The target is a cytidylate kinase-like family protein from a Verrucomicrobiota bacterium.

Target sequence: MFTEPVDFLKNYLRAVSHSGTRPGNPPMPAVAISRESGAGALTIATLVAKELDVKCSGDPSRSWTVLDQNLVTKILEDHSLSKRIGEFMPEDRRFPLSESFEFLLGLHPRSGMLREFAKHTIRKLAMTGNVILVGRGAAIITAQLPYVLRVRLVAPFDFRVRNFARSHGITEENAVRIVRANDAARRRYVRAYLNVDVTEPSHYDLVINTGSNGFERVARIICAAVEDLVWRERGQNLAAASD

Starting nanobody, numbered sequentially along the chain: QVQLVESGGGLVQAGDSLRLSCAASGRTFLLITMAWFRQAPGKEREFVAAINLSGGSTYYADSVRGRFTISKDNAKNTVNLRMNSLKSEDTAIYYCAAGPANIKLLAGNPGLADYWGQGTQVTVSS

Computed backbone of the complex, before any changes:
């Protein structure tokens, strides 16, 4: 149970209103990660957040958050999504409040207002800055936002199966089935929800093979890209002033 | 999974100091923030202090600023809360919390904590 869910969105909106153009305030970037199952996205996102936290010189207002699909679901459920389920989902189709957000978005696409609410919320979360959004179509949803680095993480199937099995303490045989099912479900979700092919490279600023690069190197590449995004904005502002 | 175990609670006199510890075990790699919350009888759970495990930045509730200090020991995967100049109003069950949300987000939104300890009682007598 959240104690102040309304305050989270209010603070988010306030941050958007005050960010970007003030002298001396660096932009507050975000990262949106799309991934194949077993490519190590949560580990990599965590490594990126930790590296960027070290570099922020201990400023609590610039600390990073990793928002995976579960945490986004908690925010949407707490942020009064339950108050609107009855309005958009008749009694014979009601969702339990404890069901995952994935059920509300992916398995019941005819609930168009819930989908637009979720898109809006994901955009607002990205505009808060210093967040890493993993999954839920965030890389597609945030395409038009400034300062969002959009990354897709891929890896060879054999690697993803081994990594998934190790991470979840299951056999590789069981992991094969789950990895395939997850990837298929994610393609269907993004196609149904956003009407695009999640695997199309042109949606992303970077597509990185995590099997051949190792998770630590991939995190360093992403951190460098985040820093470059912030640096290019400052350079563009200086160049504009000299023109 | 992550387990959080608090220790160091007890009965003390007003003005005394006390040190709480929270030990994290399991898959602690995913934790970004650890925090202390407290709940007095008949009151809602309230934020006390938080620390960023990588960058070391800290954040405090106004009611404890200057009296309490949160610190981390990464080698032991522990976070400590040193409580000085204790008052009767500090009497509560103190809970350790952790998760992937940043310091301020977790402070304002305890529901974003993935993990909670069982709590340790701190009682301050006059």
């Amino acid at each position: 149970m959240f104690t102040e869910p309304v305050d989270f969105l209010k603070n988010y909106l306030r941050a958007v209103s005050h960010s970007g153009t003030r002298p001396g305030n660096p932009p507050m970037p975000a990262v949106a990660i799309s991934r194949e199952s077993g490519a190590g996205a949560l580990t990599i996102a965590t490594l990126v957040a930790k590296e960027l936290d070290v570099k922020c010189s201990g400023d609590p207002s610039r600390s990073w958050t990793v928002l995976d699909q579960n945490l986004v679901t908690k925010i949407l459920e707490d942020h009064s999504l339950s108050k609107r389920i009855g309005e958009f989902m008749p009694e014979d189709r009601r969702f339990p409040l404890s069901e995952s957000f994935e059920f509300l978005l992916g398995l019941h696409p005819r609930s168009g207002m819930l989908r637009e609410f979720a898109k809006h919320t994901i955009r607002k979360l990205a505009m808060t800055g210093n967040v890493i959004l993993v999954g839920r179509g965030a890389a597609i949803i945030t395409a038009q936002l400034p300062y969002v680095l959009r990354v897709r993480l891929v890896a060879p199937f054999d690697f993803r199966v081994r990594n998934f099995a190790r991470s979840h303490g299951i056999t590789e045989e069981n992991a094969v089935r789950i990895v395939r099912a997850n990837d298929a479900a994610r393609r269907r979700y993004v196609r149904a929800y956003l009407n695009v092919d999640v695997t199309e490279p042109s949606h992303y600023d970077l597509v990185i093979n995590t099997g051949s690069n190792g998770f630590e190197r991939v995190a360093r590449i992403i951190c460098a890209a985040v820093e470059d995004l912030v640096w290019r904005e400052r350079g563009q502002n200086l160049a504009a002033a000299s023109d | 999974q992550v387990q959080l175990v608090e220790s160091g609670g007890g009965l003390v006199q007003a003005g005394d100091s006390l040190r709480l510890s929270c030990a994290a075990s399991g898959r602690t790699f995913l934790l970004i923030t650890m925090a202390w919350f407290r709940q007095a009888p008949g009151k809602e759970r309230e934020f006390v202090a938080a620390i960023n495990l990588s960058g070391g930045s800290t954040y405090y509730a106004d009611s404890v600023r200057g009296r309490f200090t949160i610190s981390k020991d990464n080698a032991k995967n522990t976070v400590n809360l040193r409580m000085n100049s204790l008052k009767s109003e500090d009497t509560a069950i103190y809970y350790c919390a952790a998760g992937p949300a940043n310091i301020k987000l977790l402070a304002g939104n305890p529901g974003l904590a993935d993990y909670w300890g069982q709590g340790t009682q701190v009682t301050v007598s006059s």

All structures and binding effects described here come from prediction, and none has been measured.

Round 1 tests I103T in CDR3 of the starting design, which serves as the first reference. The binder's Ile103 rests against Pro60 in a target loop. The mutation is predicted to impair binding severely. The variant has no reliable pose, so its contacts are unknown, but a smaller, more polar threonine probably covers the proline ring poorly.

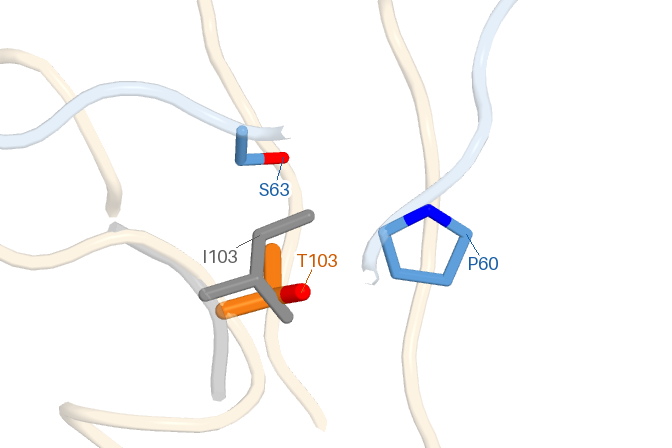
I103T laid onto the earlier pose near target Pro60 and Ser63, with the old side chain gray, the new one orange and target residues blue. Dashes in these pictures mark polar contacts in a single prediction; the text goes by what most predictions agree on, which may be fewer bonds.

Round 2 makes S54M in CDR2, where the binder's serine lies against Lys50 on a target helix. The variant comes out far behind in the prediction. It cannot be placed with confidence, and one plausible cause is that methionine is too long for the space beside the helix.

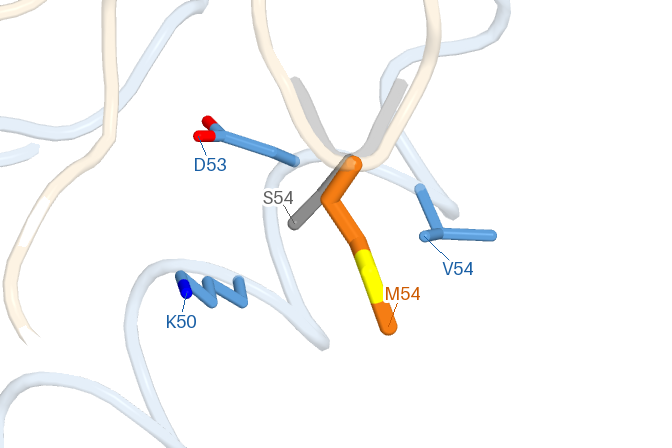
S54M with target Lys50, Asp53 and Val54.

Round 3 tries S54N at the same serine next to target Lys50. This design is expected to be a much weaker binder, and its pose is also uncertain. Asparagine is polar like serine and methionine is not, so their shared extra bulk seems the likelier problem.

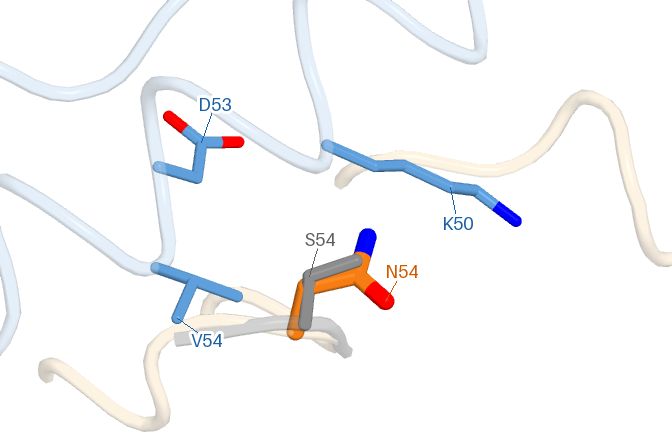
S54N beside target Lys50, Asp53 and Val54.

Round 4 introduces P100Y in CDR3. The binder's Pro100 forms a backbone-to-backbone hydrogen bond with Val66 on a target strand. Tyrosine is predicted to impair binding heavily. No dependable pose emerges; a broad, rigid ring may be hard to accommodate where the two backbones meet.

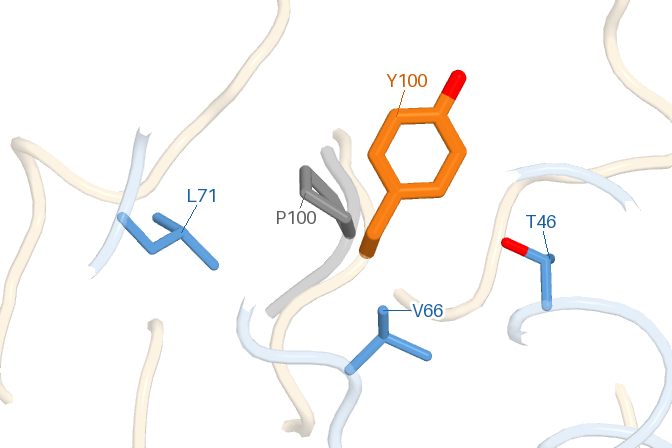
P100Y with target Thr46, Val66 and Leu71.

Round 5 replaces the same proline, the backbone partner of target Val66, through P100R. The variant comes out ahead in the prediction and becomes the reference. Arg100 keeps the backbone bond and adds a salt bridge to target Asp68, although binder Leu105 loses its packing on target Thr65. The likely gain is a flexible side chain that carries positive charge to the aspartate without disturbing the backbone pairing.

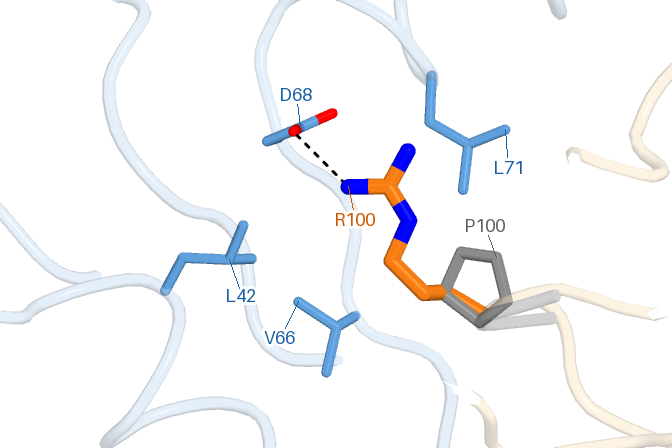
P100R among target Leu42, Val66, Asp68 and Leu71.

Round 6 adds G55S in CDR2. The binder's Gly55 only grazes the target's Asp53, Val54, Ser57 and Gly58. The result is expected to be a weaker binder than the reference. Ser55 packs against target Asp53, and binder Leu105 regains target Thr65, but binder Leu30 leaves target Thr46 and binder Ser57 leaves target Pro60. Adding a side chain may nudge the loop enough to trade existing contacts for new ones.

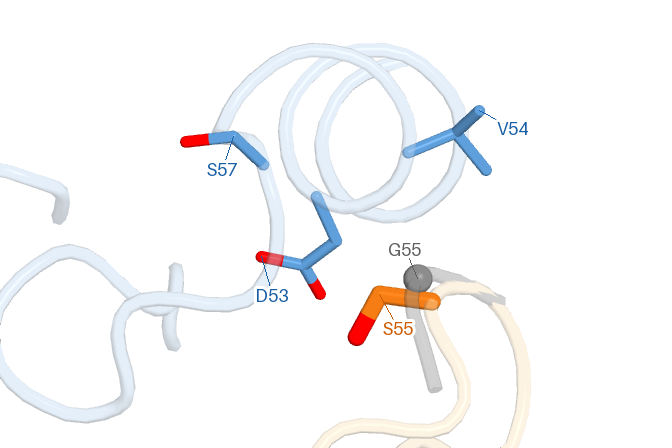
G55S near the target's Asp53, Val54 and Ser57.

Round 7 examines N102L in CDR3. The binder's Asn102 packs on target Ser63 and hydrogen-bonds to its backbone, and it also bonds to target Thr65 through both side chain and backbone. The prediction puts the variant far behind, without a trustworthy pose. Leucine is similar in size but has no amide, which suggests that the side-chain hydrogen bonds help anchor CDR3.

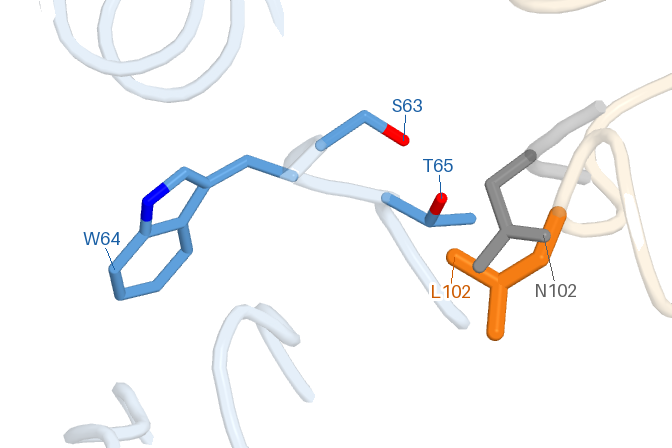
N102L with target Ser63, Trp64 and Thr65.

Round 8 applies S54A to the binder serine that leans on target Lys50. The mutation is predicted to improve binding and joins Arg100 in the reference. Ala54 packs on the same lysine, so the contacts alone do not explain the gain. Read alongside methionine and asparagine, it suggests a tight spot where a methyl group suits the lysine's hydrocarbon stem and the hydroxyl is dispensable.

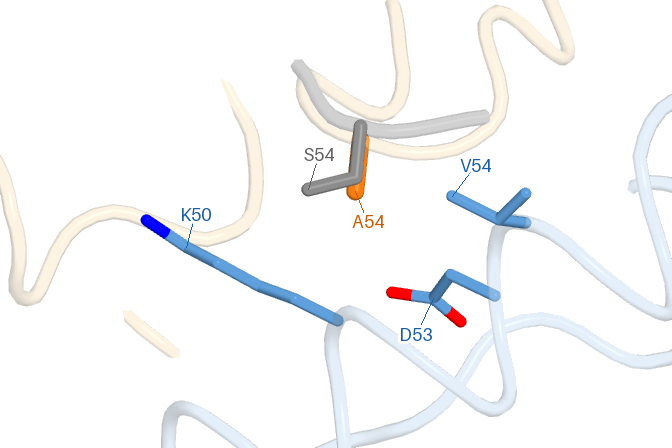
S54A next to target Lys50, Asp53 and Val54.

Round 9 tests G55S with Ala54 now beside it. Here the binder's glycine lightly brushes the target's Asp53, Val54 and Ser57. The variant comes out behind in the prediction. Ser55 settles against the target's Asp53 and Ser57, while the binder's own Ser57 again loses target Pro60. The repeated loss supports the idea that serine shifts the CDR2 loop.

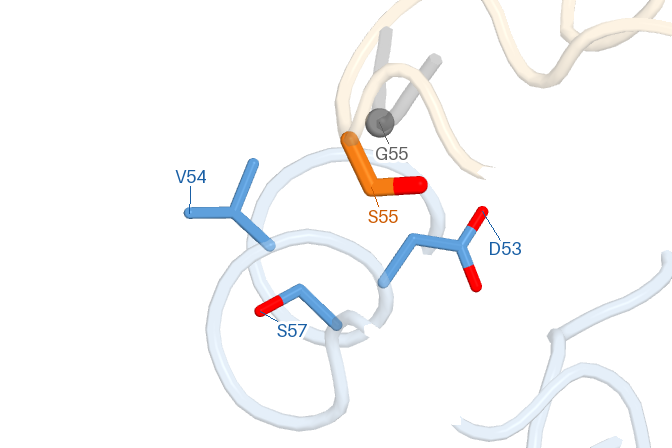
G55S with the target's Asp53, Val54 and Ser57.

Round 10 makes D114N in CDR3. The binder's Asp114 formed a salt bridge with target Lys74 in the starting design, but it has no steady target contact in the reference. The new design is expected to be a stronger binder and takes over as the reference. Asn114 makes only glancing contact with target Asp68 and Leu71. Meanwhile, binder Phe29 loses target Thr46 and Leu47, and binder Leu112 loses target Leu71. These changes do not account for the gain, though removing a negative charge near Asp68 may relieve repulsion.

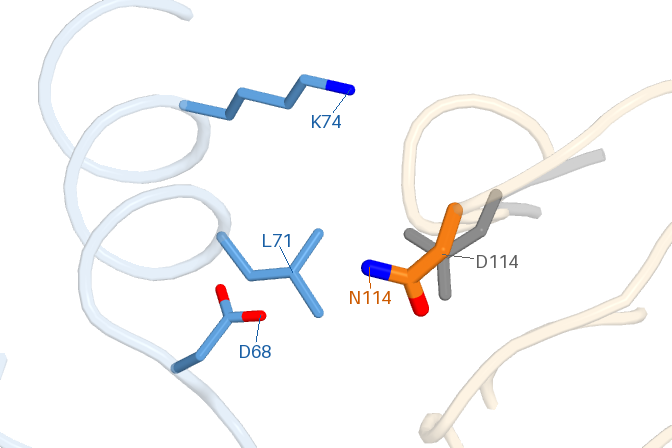
D114N with target Asp68, Leu71 and Lys74.

Round 11 puts G55S into the reference carrying Ala54, Arg100 and Asn114. The binder's Gly55 now skims target Asp53, Val54 and Gly58. Predicted binding is essentially unchanged, and the reference keeps its glycine. Ser55 packs on target Asp53 and binder Leu105 picks up target Tyr12, while binder Ser57 once more lets go of target Pro60. Gains and losses may roughly cancel in this background.

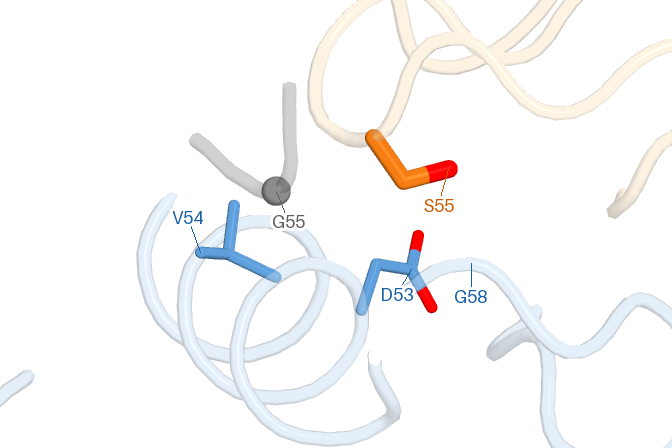
G55S near target Asp53, Val54 and Gly58.

Round 12 introduces N109F in CDR3. In the reference, the binder's Asn109 nestles against the target's helical Leu81, Arg84 and Ile85 and hydrogen-bonds to the Ile85 backbone. The mutation is predicted to impair binding sharply, and the pose becomes uncertain. Although the neighbours are partly hydrophobic, phenylalanine cannot supply the amide's hydrogen bond and is probably too large for the niche.

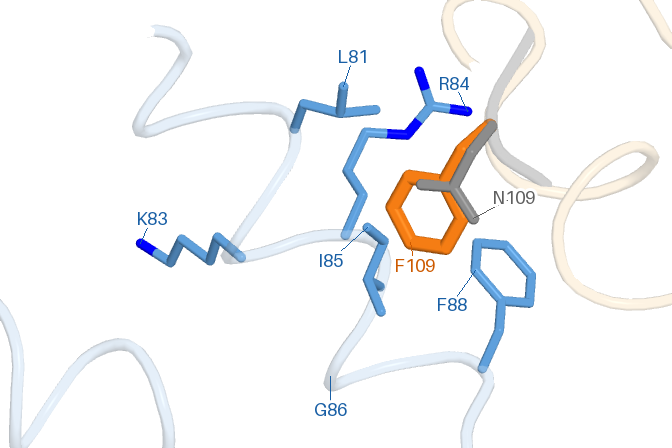
N109F laid onto the earlier pose, with target Leu81, Lys83, Arg84, Ile85, Gly86 and Phe88.

Round 13 tries R100I. The binder's Arg100 at this point packs on target Leu42 and Val66, bonds to the Val66 backbone and pairs with target Asp68. The variant is expected to be a far weaker binder. Ile100 retains the backbone bond and packs on target Val66, Asp68 and Leu71, but the salt bridge and the Leu42 contact are gone. Hydrophobic packing appears to be a poor substitute for charge pairing, particularly when it crowds an aspartate.

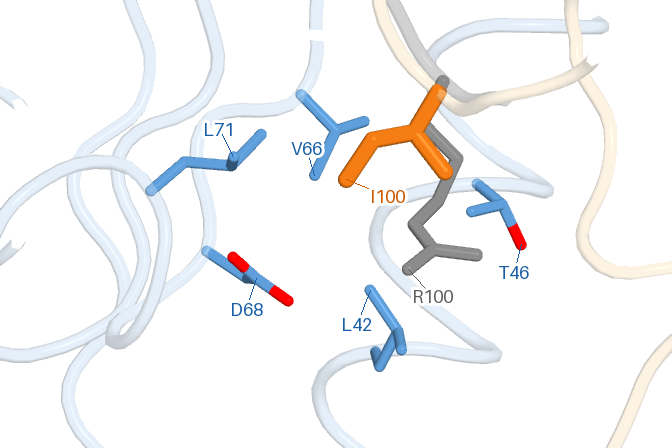
R100I with the old binder laid onto the new pose, showing target Leu42, Thr46, Val66, Asp68 and Leu71.

Round 14 tests G108P in CDR3, where the binder's glycine makes only faint contact with target Arg84 and Phe88. The variant comes out behind in the prediction. Pro108 just brushes target Asn11, binder Leu105 gains target Tyr12, and binder Asn109 gains target Phe8 and Tyr12. Proline restricts the backbone and may reshape the loop unfavorably, but the added contacts do not themselves explain the drop.

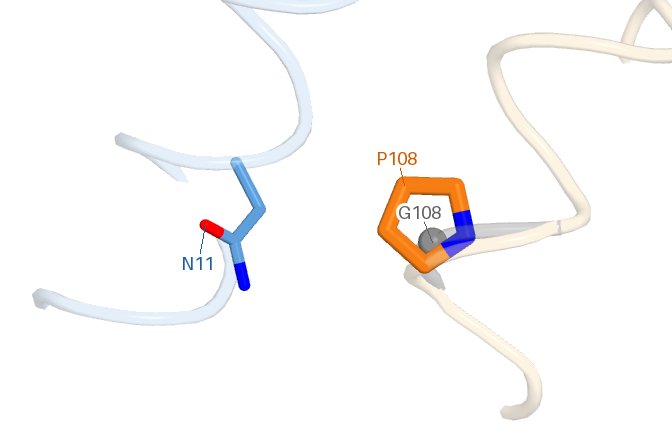
G108P near target Asn11, with the old binder laid onto the new pose.

Round 15 makes S57E in CDR2. The binder's Ser57 sits against Gly58 and Pro60 of the target loop. Glutamate is predicted to impair binding by a wide margin. Glu57 hydrogen-bonds to the backbone of target Gly58 and Asp59 and still packs on Gly58, but it loses Pro60, and binder Asn52 no longer packs on target Asp53. Binder Leu105, Asn109 and Pro110 gain target Tyr12, Phe8 and Phe2, respectively. A longer, negative side chain beside Asp59 probably costs more than these contacts return.

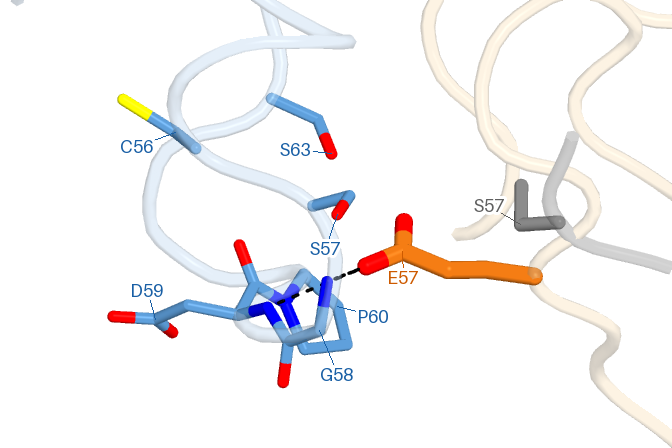
S57E with the target's Cys56, Ser57, Gly58, Asp59, Pro60 and Ser63.

The best design overall is the reference from round 10, carrying S54A, P100R and D114N. It is expected to be a much stronger binder than the starting nanobody, and its interface is modelled with confidence.

Final sequence: QVQLVESGGGLVQAGDSLRLSCAASGRTFLLITMAWFRQAPGKEREFVAAINLAGGSTYYADSVRGRFTISKDNAKNTVNLRMNSLKSEDTAIYYCAAGRANIKLLAGNPGLANYWGQGTQVTVSS

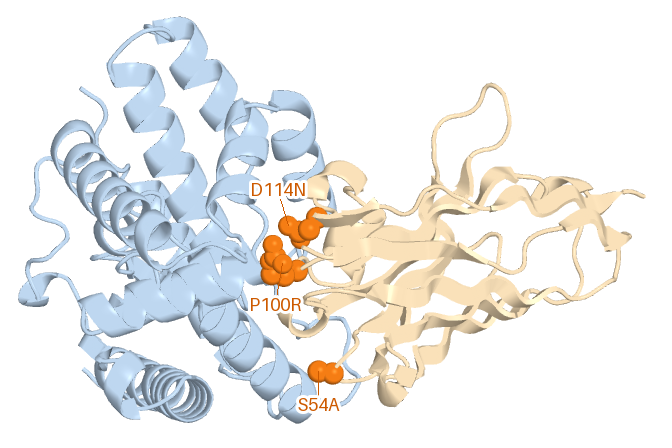
The final complex, with the target pale blue, the binder pale orange and the side chains that differ from the start as orange spheres.

Against this target, the predictions favor a CDR3 anchored along the Thr65–Val66 strand. Binder position 100 does best with arginine, which keeps the backbone bond to target Val66 and reaches Asp68. Asparagine suits binder positions 102 and 109, bonding to target Ser63 and Thr65 from the first and to the Ile85 backbone from the second. Isoleucine at 103 covers target Pro60, and neutral asparagine is preferred over aspartate at 114.

In CDR2, the predictions favor small residues: alanine at 54 against target Lys50, glycine at 55, and serine at 57 against target Gly58 and Pro60. The modelled interface also relies on binder positions that were not varied. Phe29, Leu30, Ile32, Leu105 and Leu112 provide hydrophobic packing, the backbones of Phe29 and Leu31 bond to target Lys50, and Asn52 bonds to target Asp53.

The predictions disfavor larger side chains at binder position 54, tyrosine or isoleucine at 100, hydrophobic replacements at 102 and 109, threonine at 103, proline at 108 and glutamate at 57. Serine at 55 is neutral at best, and extra contacts alone are no sign of stronger predicted binding.